Computed interface changes in an antibody Fv against a Streptomyces cupredoxin domain-containing protein

The surface that the antibody Fv covers on the cupredoxin domain-containing protein from Streptomyces combines the edge of a β-sheet with several neighbouring loops. It is mostly small and nonpolar, with one exposed aromatic side chain, a few polar groups and some acidic ones. Both chains of the binder contribute: the heavy chain lies over the strands and the adjoining loops, and the light chain closes over the aromatic residue. The structures and binding effects described here are plausible, but they are all computed and none has been measured, so whether any of these designs binds is unknown.

Residues are numbered sequentially along each chain as shown.

Target sequence: MALGATVALLLATACADGDNEPATSPSPTETGSITMEDFAFSPANPEVRPGEKITVANKDSAPHTVTATEGDAFDTGNISGGDSGTFTAPSQAGRYAFVCTLHPNMTGTLVVR

Starting design, heavy and light variable domains: VH: QVQLVQSGAEVKKPGSSVKVSCKASGGSFSDSLVSWVRQAPGQGLEWMGGILPILGMTNYAQKFQGRVTITADESTSTAYMELSSLRSEDTAVYYCARSPPGRNTGFAIWGQGTMVTVSS VL: DIQMTQSPSTLSASVGDRVTITCRASRDIYGTLAWYQQKPGKAPKLLIYLAKKLQSGVPSRFSGSGSGTEFTLTISSLQPDDFATYYCQQSFDPYPYTFGGGTKVEIK

The two are predicted to dock like this:
């Protein structure tokens, strides 16, 4: 926490950021990430915590989605090529299949635990 | 390593149906699209339809809509293609093919082909 | 349906020649193009996927290029094993997937 000591009274000696940083402070909720590249999800089976915000980066030029296959649990909608989007992991632990609805053999499984 | 083994050649009369099987072995089955592609003698390749077994999702080329049914049995790792109301123009080699699991990149794995001959 | 137009339909070449086959899509397919080799009586064999990526086990004399609607398969130095028919295929729109009409590469 390089800045914590200097402006720590403003930033949270009591700490919101838990640790650090504009931008980066670890909190109990981690930001998971999924990359879409070469018409595939990486990782294909991401492991996340309940309620975690997940960042999805589209490195292809084609649009893609991250869409749960059941129950409307999550759906990023179209993420244009080169853009990023987010979704929130379900609050209930479990395994949630997802797909790109534009390319349905592009699949993965979100593991919430 | 996934391999696809198809059922044997068939000779059929016009108006009948044929059901071709495609058994996968040596890897996962449910998480990759299984496609059916045919090739008439001396002709090119024609995609007919496919199934993604984990989702139960089927898609058919419009040309075959209403005549083709594609199914999968996960317990035996086998996909099936049934073509009804056969005509002489349906004489072809029928292939099953798969992409790598969870990717939309092309058909890396092909069955050996099943010759279906429709003749009176 | 996305139409895939392949040219030439037939090509005569000698061992050692540089061979170029082209494929045009009727719309942008975002590089989701595959190339296959097929020999008589055999299933097609994947050579190139995503326009430019060499499938495992395919000799490096095969290469793919192109983007948007125009794609090329190149064989840098034709070998005896390369006399075959070649097909392109788009995998952008699976409703339906479509193939080019094929290019037969024959010995001169």
């Amino acid at each position: 926490m390089a800045l914590g000591a200097t402006v720590a009274l403003l930033l949270a000696t009591a700490c919101a950021d838990g640790d650090n940083e504009p931008a980066t402070s670890p909190s109990p909720t981690e930001t998971g990430s999924i990359t879409m590249e070469d018409f595939a999800f990486s990782p294909a089976n991401p492991e996340v915590r309940p309620g975690e915000k997940i960042t999805v980066a589209n490195k292809d030029s084609a649009p893609h989605t991250v869409t749960a296959t059941e129950g409307d649990a999550f759906d990023t909608g179209n993420i244009s090529g080169g853009d990023s989007g987010t979704f929130t992991a379900p609050s209930q632990a479990g395994r949630y299949a997802f797909v790109c609805t534009l390319h349905p053999n592009m699949t993965g499984t979100l593991v919430v635990r | 390593q996934v391999q696809l083994v198809q059922s044997g050649a068939e000779v059929k009369k016009p108006g009948s149906s044929v059901k071709v099987s495609c058994k996968a072995s040596g890897g996962s089955f449910s998480d990759s699209l299984v496609s059916w592609v045919r090739q008439a003698p001396g002709q090119g390749l024609e995609w007919m339809g496919g199934i993604l077994p984990i989702l139960g999702m089927t898609n058919y080329a419009q040309k075959f809509q209403g005549r083709v049914t594609i199914t999968a049995d996960e317990s035996t790792s086998t996909a099936y293609m049934e073509l009804s109301s056969l005509r002489s123009e349906d004489t072809a080699v029928y292939y099953c093919a798969r992409s790598p699991p969870g990717r939309n990149t092309g058909f890396a794995i092909w069955g050996q082909g099943t010759m279906v001959t429709v003749s009176s | 349906d996305i139409q895939m137009t392949q040219s030439p339909s037939t090509l005569s070449a000698s061992v050692g020649d540089r061979v170029t086959i082209t494929c045009r899509a009727s719309r942008d397919i975002y590089g989701t193009l595959a190339w296959y080799q097929q020999k008589p009586g055999k299933a097609p064999k994947l050579l190139i996927y995503l326009a430019k990526k060499l499938q495992s086990g395919v000799p490096s004399r095969f290469s793919g290029s192109g983007s948007g609607t125009e794609f090329t398969l190149t064989i840098s130095s034709l070998q005896p094993d390369d006399f075959a028919t070649y097909y392109c295929q788009q995998s952008f729109d699976p409703y339906p997937y479509t193939f080019g009409g094929g290019t037969k590469v024959e010995i001169k």

In the starting model, heavy R103 and N104 in CDR-H3 pair through their backbones with target N105 and F39, respectively. The side chain of R103 rests on target A40, and that of N104 on F39. Heavy L33 (CDR-H1) contacts N105, and heavy L55 (CDR-H2) contacts T69. On the light chain, T32 and L50 cover F39, Y30 sits against S61 and A62, K53 forms a salt bridge with D38, and P94 and Y95 meet P104.

The first design carries the mutation heavy N104->T and is predicted to weaken binding strongly, so the parent sequence is unchanged. In the parent, N104 lies in CDR-H3, paired with target F39 through the backbone and packed against its ring. The mutant's contacts cannot be read with confidence. Threonine is smaller and lacks the amide, which may cost the fit against F39.

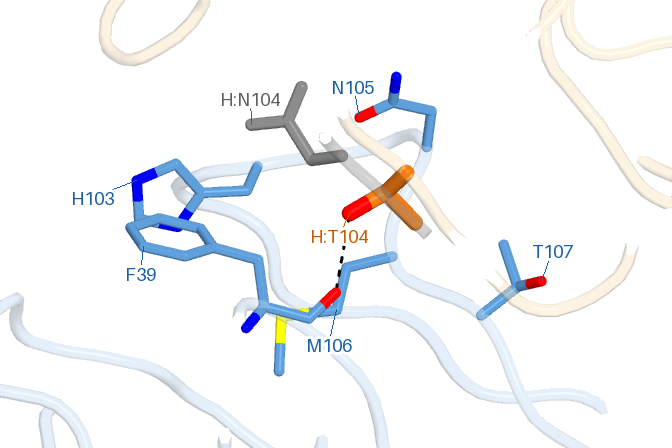
Close-up of heavy N104->T near target F39, H103, N105, M106 and T107, with the old side chain in gray, the new one in orange and the target's residues in blue. The close-ups each come from a single predicted structure, whose polar contacts are dashed; some don't hold up in repeat predictions, and the text doesn't count them.

Light L50->Q, in CDR-L2, is expected to reduce affinity, and the parent sequence stays in place. L50 lies against target D38 and F39, where its nonpolar side chain suits the phenylalanine ring. The position of the glutamine is not modelled reliably. A likely reason for the loss is that a polar amide replaces a greasy contact beside F39.

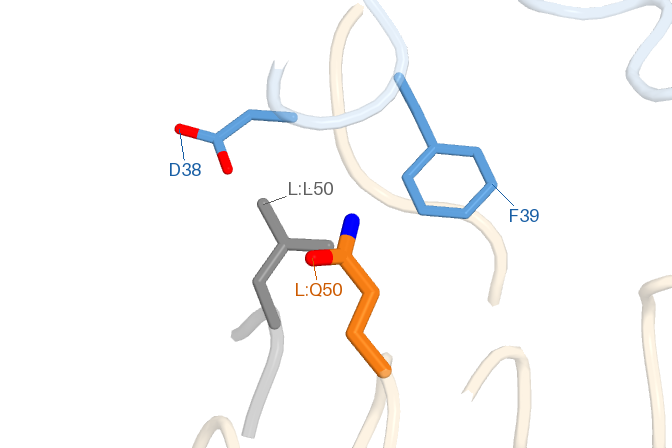
Close-up of light L50->Q beside target D38 and F39.

The mutation light F92->Y, in CDR-L3, is predicted to strengthen binding, and it is carried into a new parent sequence. F92 makes only marginal contact with target A62, L102 and H103. Y92 settles against F39 and H103 instead. The aromatic ring is kept and a hydroxyl is added, so the gain probably comes from fuller contact with these two residues.

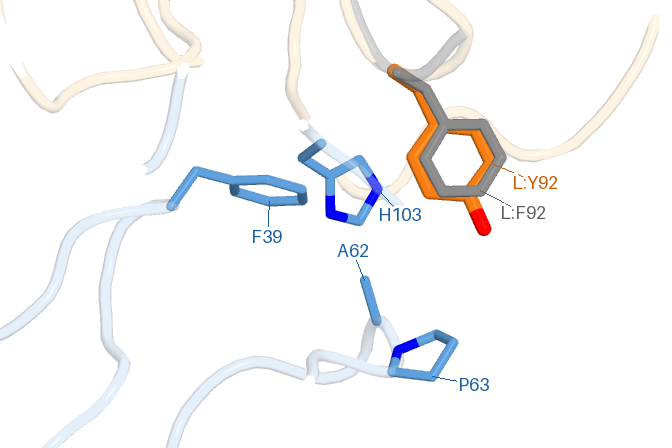
Close-up of light F92->Y with target F39, A62, P63 and H103.

Heavy D31->L/T58->A changes one residue in CDR-H1 and one in CDR-H2. The pair is expected to enhance affinity and becomes the parent sequence. D31 only grazes target T107, whereas L31 packs against it. Position 58 has no steady target contact before or after. Light P94 regains its contact with P104 and the backbone of heavy G102 gains a hydrogen bond to T107, while heavy R103 gives up one backbone hydrogen bond to N105. The new leucine contact is a plausible source of the benefit, but the two mutations are not separated.

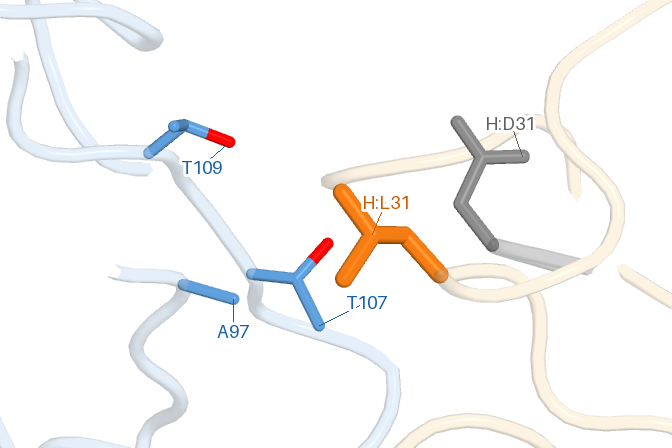
Close-up of heavy D31->L with target A97, T107 and T109.

With heavy I54->L/N104->D, binding is predicted to weaken strongly, and the parent sequence is kept. At position 54, in CDR-H2, both side chains make only slight contact with target T69 and A97. At position 104, the parent asparagine pairs with F39 through the backbone, packs on F39 and N105, and hydrogen-bonds to N105. Aspartate keeps the backbone pairing but shifts its packing to H103 and N105. The lost side-chain contact with F39 may matter, although the share of each mutation is unknown.

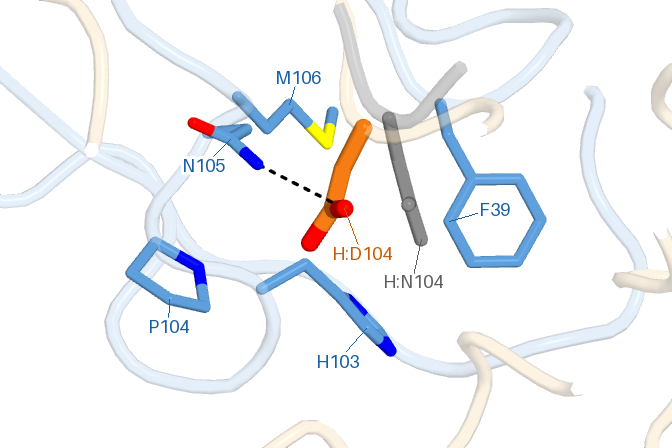
Close-up of heavy N104->D with target F39, H103, P104, N105 and M106.

Heavy L52->I/light P94->E joins a CDR-H2 change to a CDR-L3 change. It is expected to reduce affinity by a large margin, leaving the parent sequence as it was. L52 lightly touches target V99, P104 and T107, while I52 packs on N105 and T107. Light E94 still packs on P104, as the proline does, and heavy L55 gains contact with V99. Nothing in these contacts accounts for so large a loss, and the pair does not show which mutation causes it.

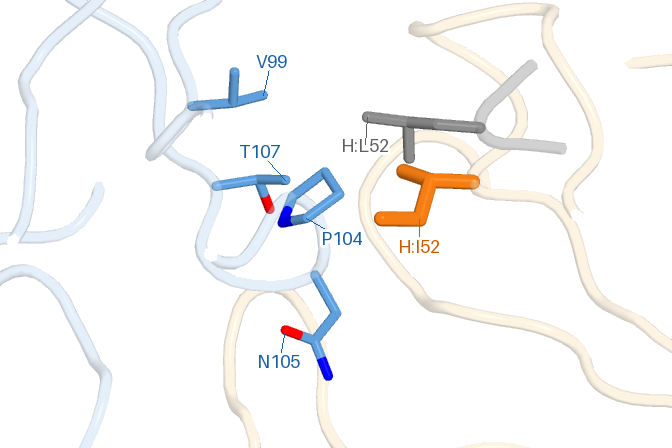
Close-up of heavy L52->I with target V99, P104, N105 and T107.

The double mutation heavy P101->L/R103->W, within CDR-H3, is predicted to weaken binding strongly. The parent sequence is retained. P101 sits at the margin of target T107, and R103 packs on A40 while its backbone pairs with N105. Neither new side chain has a dependable modelled position. Tryptophan brings bulk and removes a positive charge, either of which could disturb this site, but the effect of P101->L cannot be set apart.

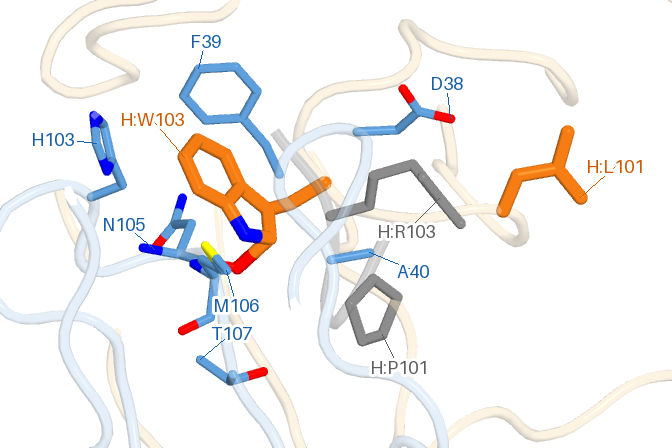
Close-up of heavy P101->L/R103->W with target D38, F39, A40, H103, N105, M106 and T107.

Heavy I54->Y/R103->H is also expected to reduce affinity by a large margin, and the parent sequence remains. Y54 makes fuller contact with target T69 than isoleucine does, and H103 keeps both the packing on A40 and the backbone pairing with N105. What disappears is the backbone pairing between the neighbouring heavy N104 and F39. That loss may explain the result, though which mutation causes it is unresolved.

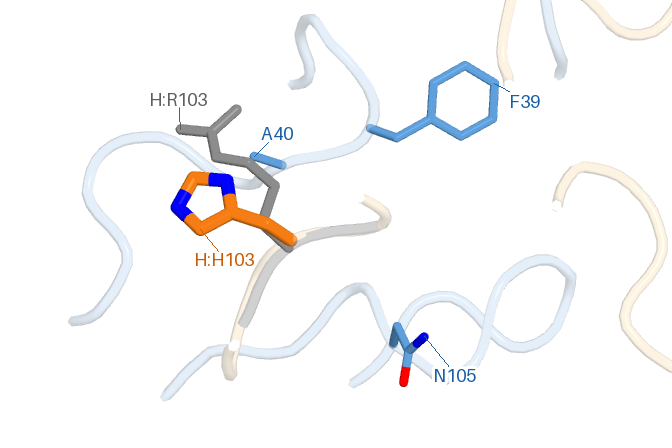
Close-up of heavy R103->H near target F39, A40 and N105, with the old binder laid onto the new pose.

Heavy L52->I, here on its own, is predicted to weaken binding strongly, so the parent sequence does not change. In CDR-H2, leucine brushes target V99, P104 and T107, while isoleucine packs on P104 alone, and heavy L31 loses its contact with T107. The two side chains are equally nonpolar and similar in size, so shape is the likelier issue. This single change shows that L52->I is enough for a large predicted loss without any change at light P94.

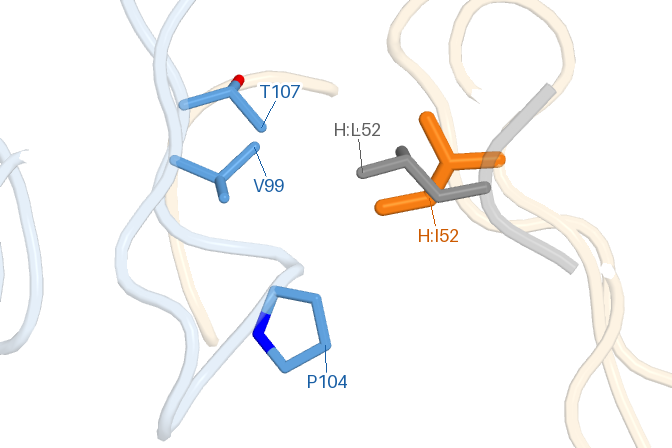
Close-up of heavy L52->I with target V99, P104 and T107.

Heavy R103->K, in CDR-H3, leaves predicted affinity essentially unchanged, and the parent sequence is not replaced. Lysine gives up the packing on target A40 but keeps the backbone pairing with N105, and light Y97 gains a hydrogen bond to N105. Both side chains are positively charged, which may be why the exchange is tolerated.

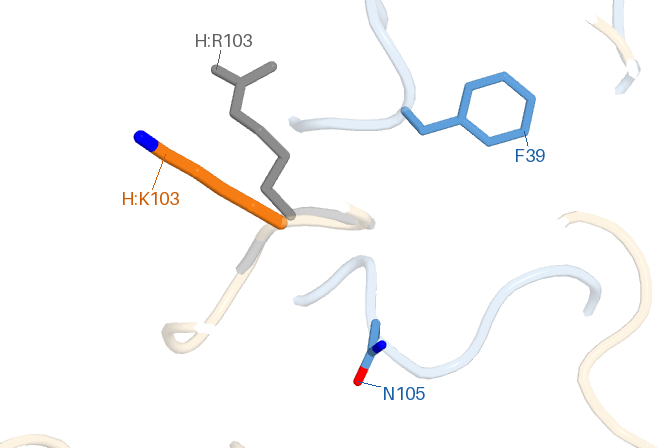
Close-up of heavy R103->K near target F39 and N105, with the old binder laid onto the new pose.

Heavy N104->T, now placed in the current parent, is expected to reduce affinity strongly and is not carried forward. Asparagine pairs with target F39, packs on F39 and N105, and hydrogen-bonds to N105. Threonine keeps only a faint contact with N105. The backbone hydrogen bonds of heavy G102 to T107 and of heavy R103 to N105 go as well. The smaller side chain, without an amide, appears unable to hold this part of the loop in place.

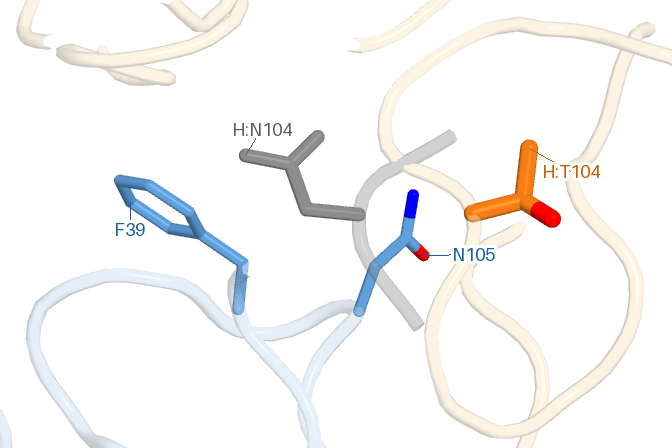
Close-up of heavy N104->T with target F39 and N105.

The mutation heavy P100->R, in CDR-H3, is predicted to strengthen binding, and it enters the parent sequence. Neither proline nor arginine at this position has a steady contact with the target. Elsewhere, heavy I54 now packs on target T69 and light Y97 hydrogen-bonds to N105, while the backbone hydrogen bond from heavy G102 to T107 is lost. These shifts are indirect, and the contacts do not explain the gain.

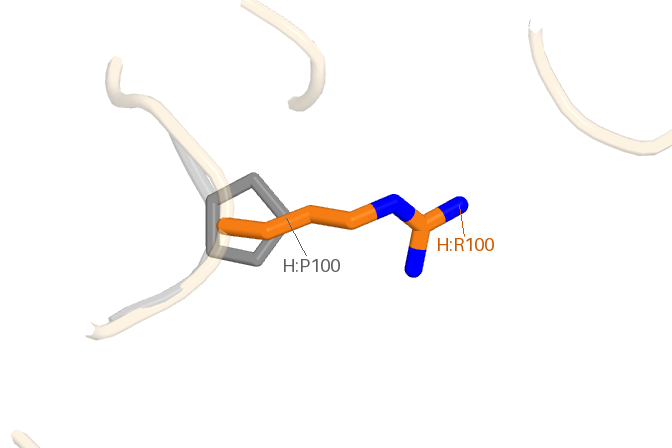
Close-up of heavy P100->R, with no target residue close enough to be drawn.

Heavy R103->A/light Y92->F is expected to reduce affinity, and the parent sequence stands. R103 now hydrogen-bonds through its side chain to the backbone of target D38, as well as packing on A40. Alanine loses both interactions and keeps only the backbone pairing with N105. Light F92 still packs on F39 and H103, just as tyrosine does. The contacts point towards the shortened, uncharged side chain at 103, but the pair leaves the contribution of Y92->F open.

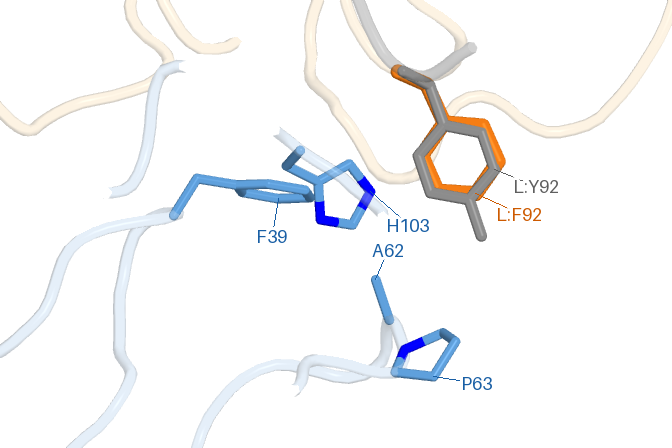
Close-up of light Y92->F with target F39, A62, P63 and H103.

In the parent that now contains R100, heavy N104->T is predicted to weaken binding strongly, and the parent sequence is kept. Asparagine pairs with target F39 through the backbone and packs on its ring. Threonine packs on N105 instead, and both links to F39 are gone. Their loss is the simplest explanation.

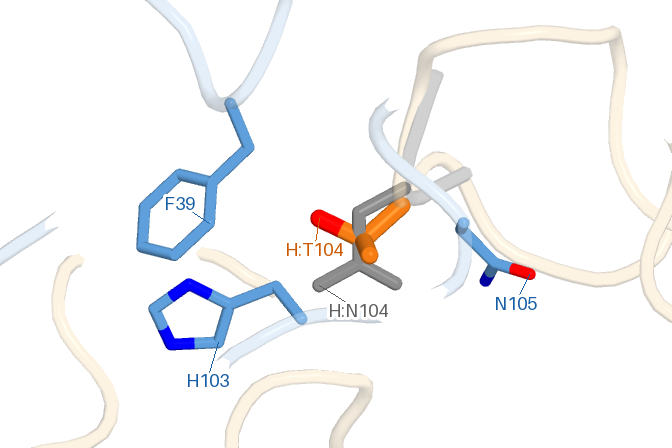
Close-up of heavy N104->T with target F39, H103 and N105.

Light P94->G, in CDR-L3, is expected to reduce affinity, so the parent sequence is unaltered. Proline packs on target P104, while glycine, with no side chain, barely reaches L102 and P104. Heavy L52 gains packing on P104 and T107, but the hydrogen bonds from heavy S99 to N105 and from heavy R103 to the backbone of D38 disappear. The missing nonpolar surface at 94 probably contributes.

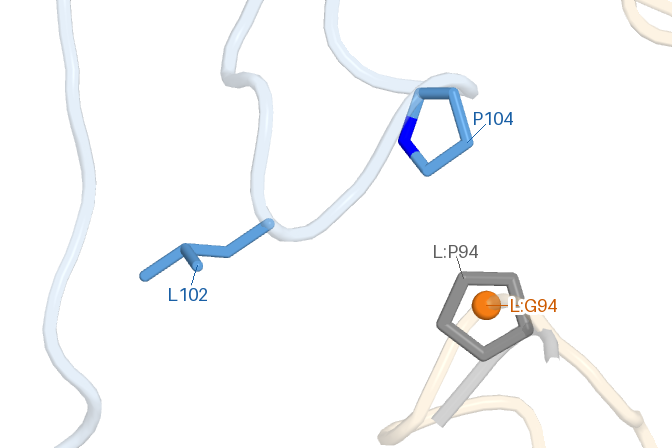
Close-up of light P94->G with target L102 and P104.

Light Y92->L, also in CDR-L3, is predicted to weaken binding strongly and is not adopted. Tyrosine packs on target F39 and H103, whereas leucine makes only slight contact with either. Light P94 loses P104, and heavy R103 loses its hydrogen bond to the backbone of D38. New contacts, including light D93 on H103, do not compensate in the prediction. Leucine is nonpolar but not aromatic, so the absent ring is the likely cause.

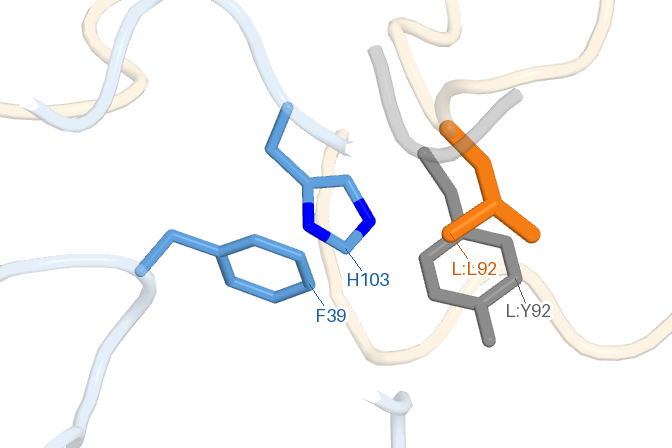
Close-up of light Y92->L near target F39 and H103, with the old binder laid onto the new pose.

The best design overall is therefore the parent carrying light F92->Y, heavy D31->L/T58->A and heavy P100->R. Its predicted binding is far stronger than that of the starting design.

Final design, heavy and light variable domains: VH: QVQLVQSGAEVKKPGSSVKVSCKASGGSFSLSLVSWVRQAPGQGLEWMGGILPILGMANYAQKFQGRVTITADESTSTAYMELSSLRSEDTAVYYCARSRPGRNTGFAIWGQGTMVTVSS VL: DIQMTQSPSTLSASVGDRVTITCRASRDIYGTLAWYQQKPGKAPKLLIYLAKKLQSGVPSRFSGSGSGTEFTLTISSLQPDDFATYYCQQSYDPYPYTFGGGTKVEIK

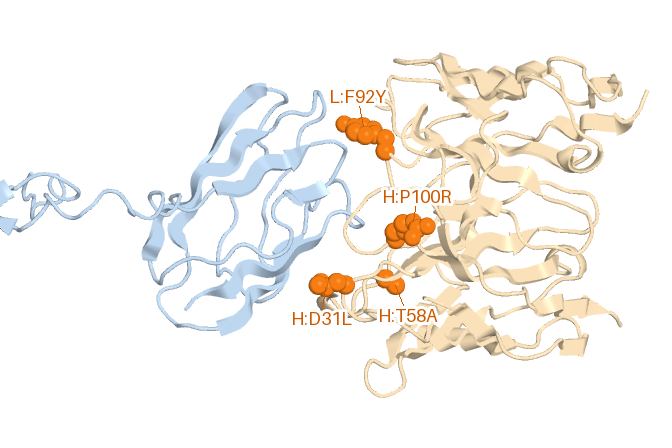
The whole final complex, with the target in pale blue, the binder in pale orange and the side chains that differ from the start as orange spheres.

Taken together, the predictions favour a binder that holds target F39 from both chains. Heavy 104 calls for asparagine: threonine is predicted to be much worse in three different parents, and aspartate fares badly too, though only alongside I54->L. Light 92 calls for an aromatic side chain against F39 and H103. Tyrosine is preferred to phenylalanine in the one direct comparison, and leucine is strongly disfavoured. Light 50 should stay nonpolar, since glutamine is predicted to weaken binding. At the edges of the site, proline at light 94 suits P104 better than glycine does, while the effect of glutamate is unresolved. Heavy 52 favours leucine over isoleucine, a reminder that similar side chains are not always interchangeable. Heavy 103 accepts arginine or lysine, which suggests a long, positively charged side chain; alanine, histidine and tryptophan appear only in weaker double mutants, so the evidence against each is indirect. Leucine at heavy 31 offers a nonpolar contact to T107, although its benefit is not separated from that of T58->A. Arginine at heavy 100 is favoured for reasons the contacts do not reveal. The changes to avoid are those that loosen the hold on F39, put a polar group at light 50 or remove the ring at light 92.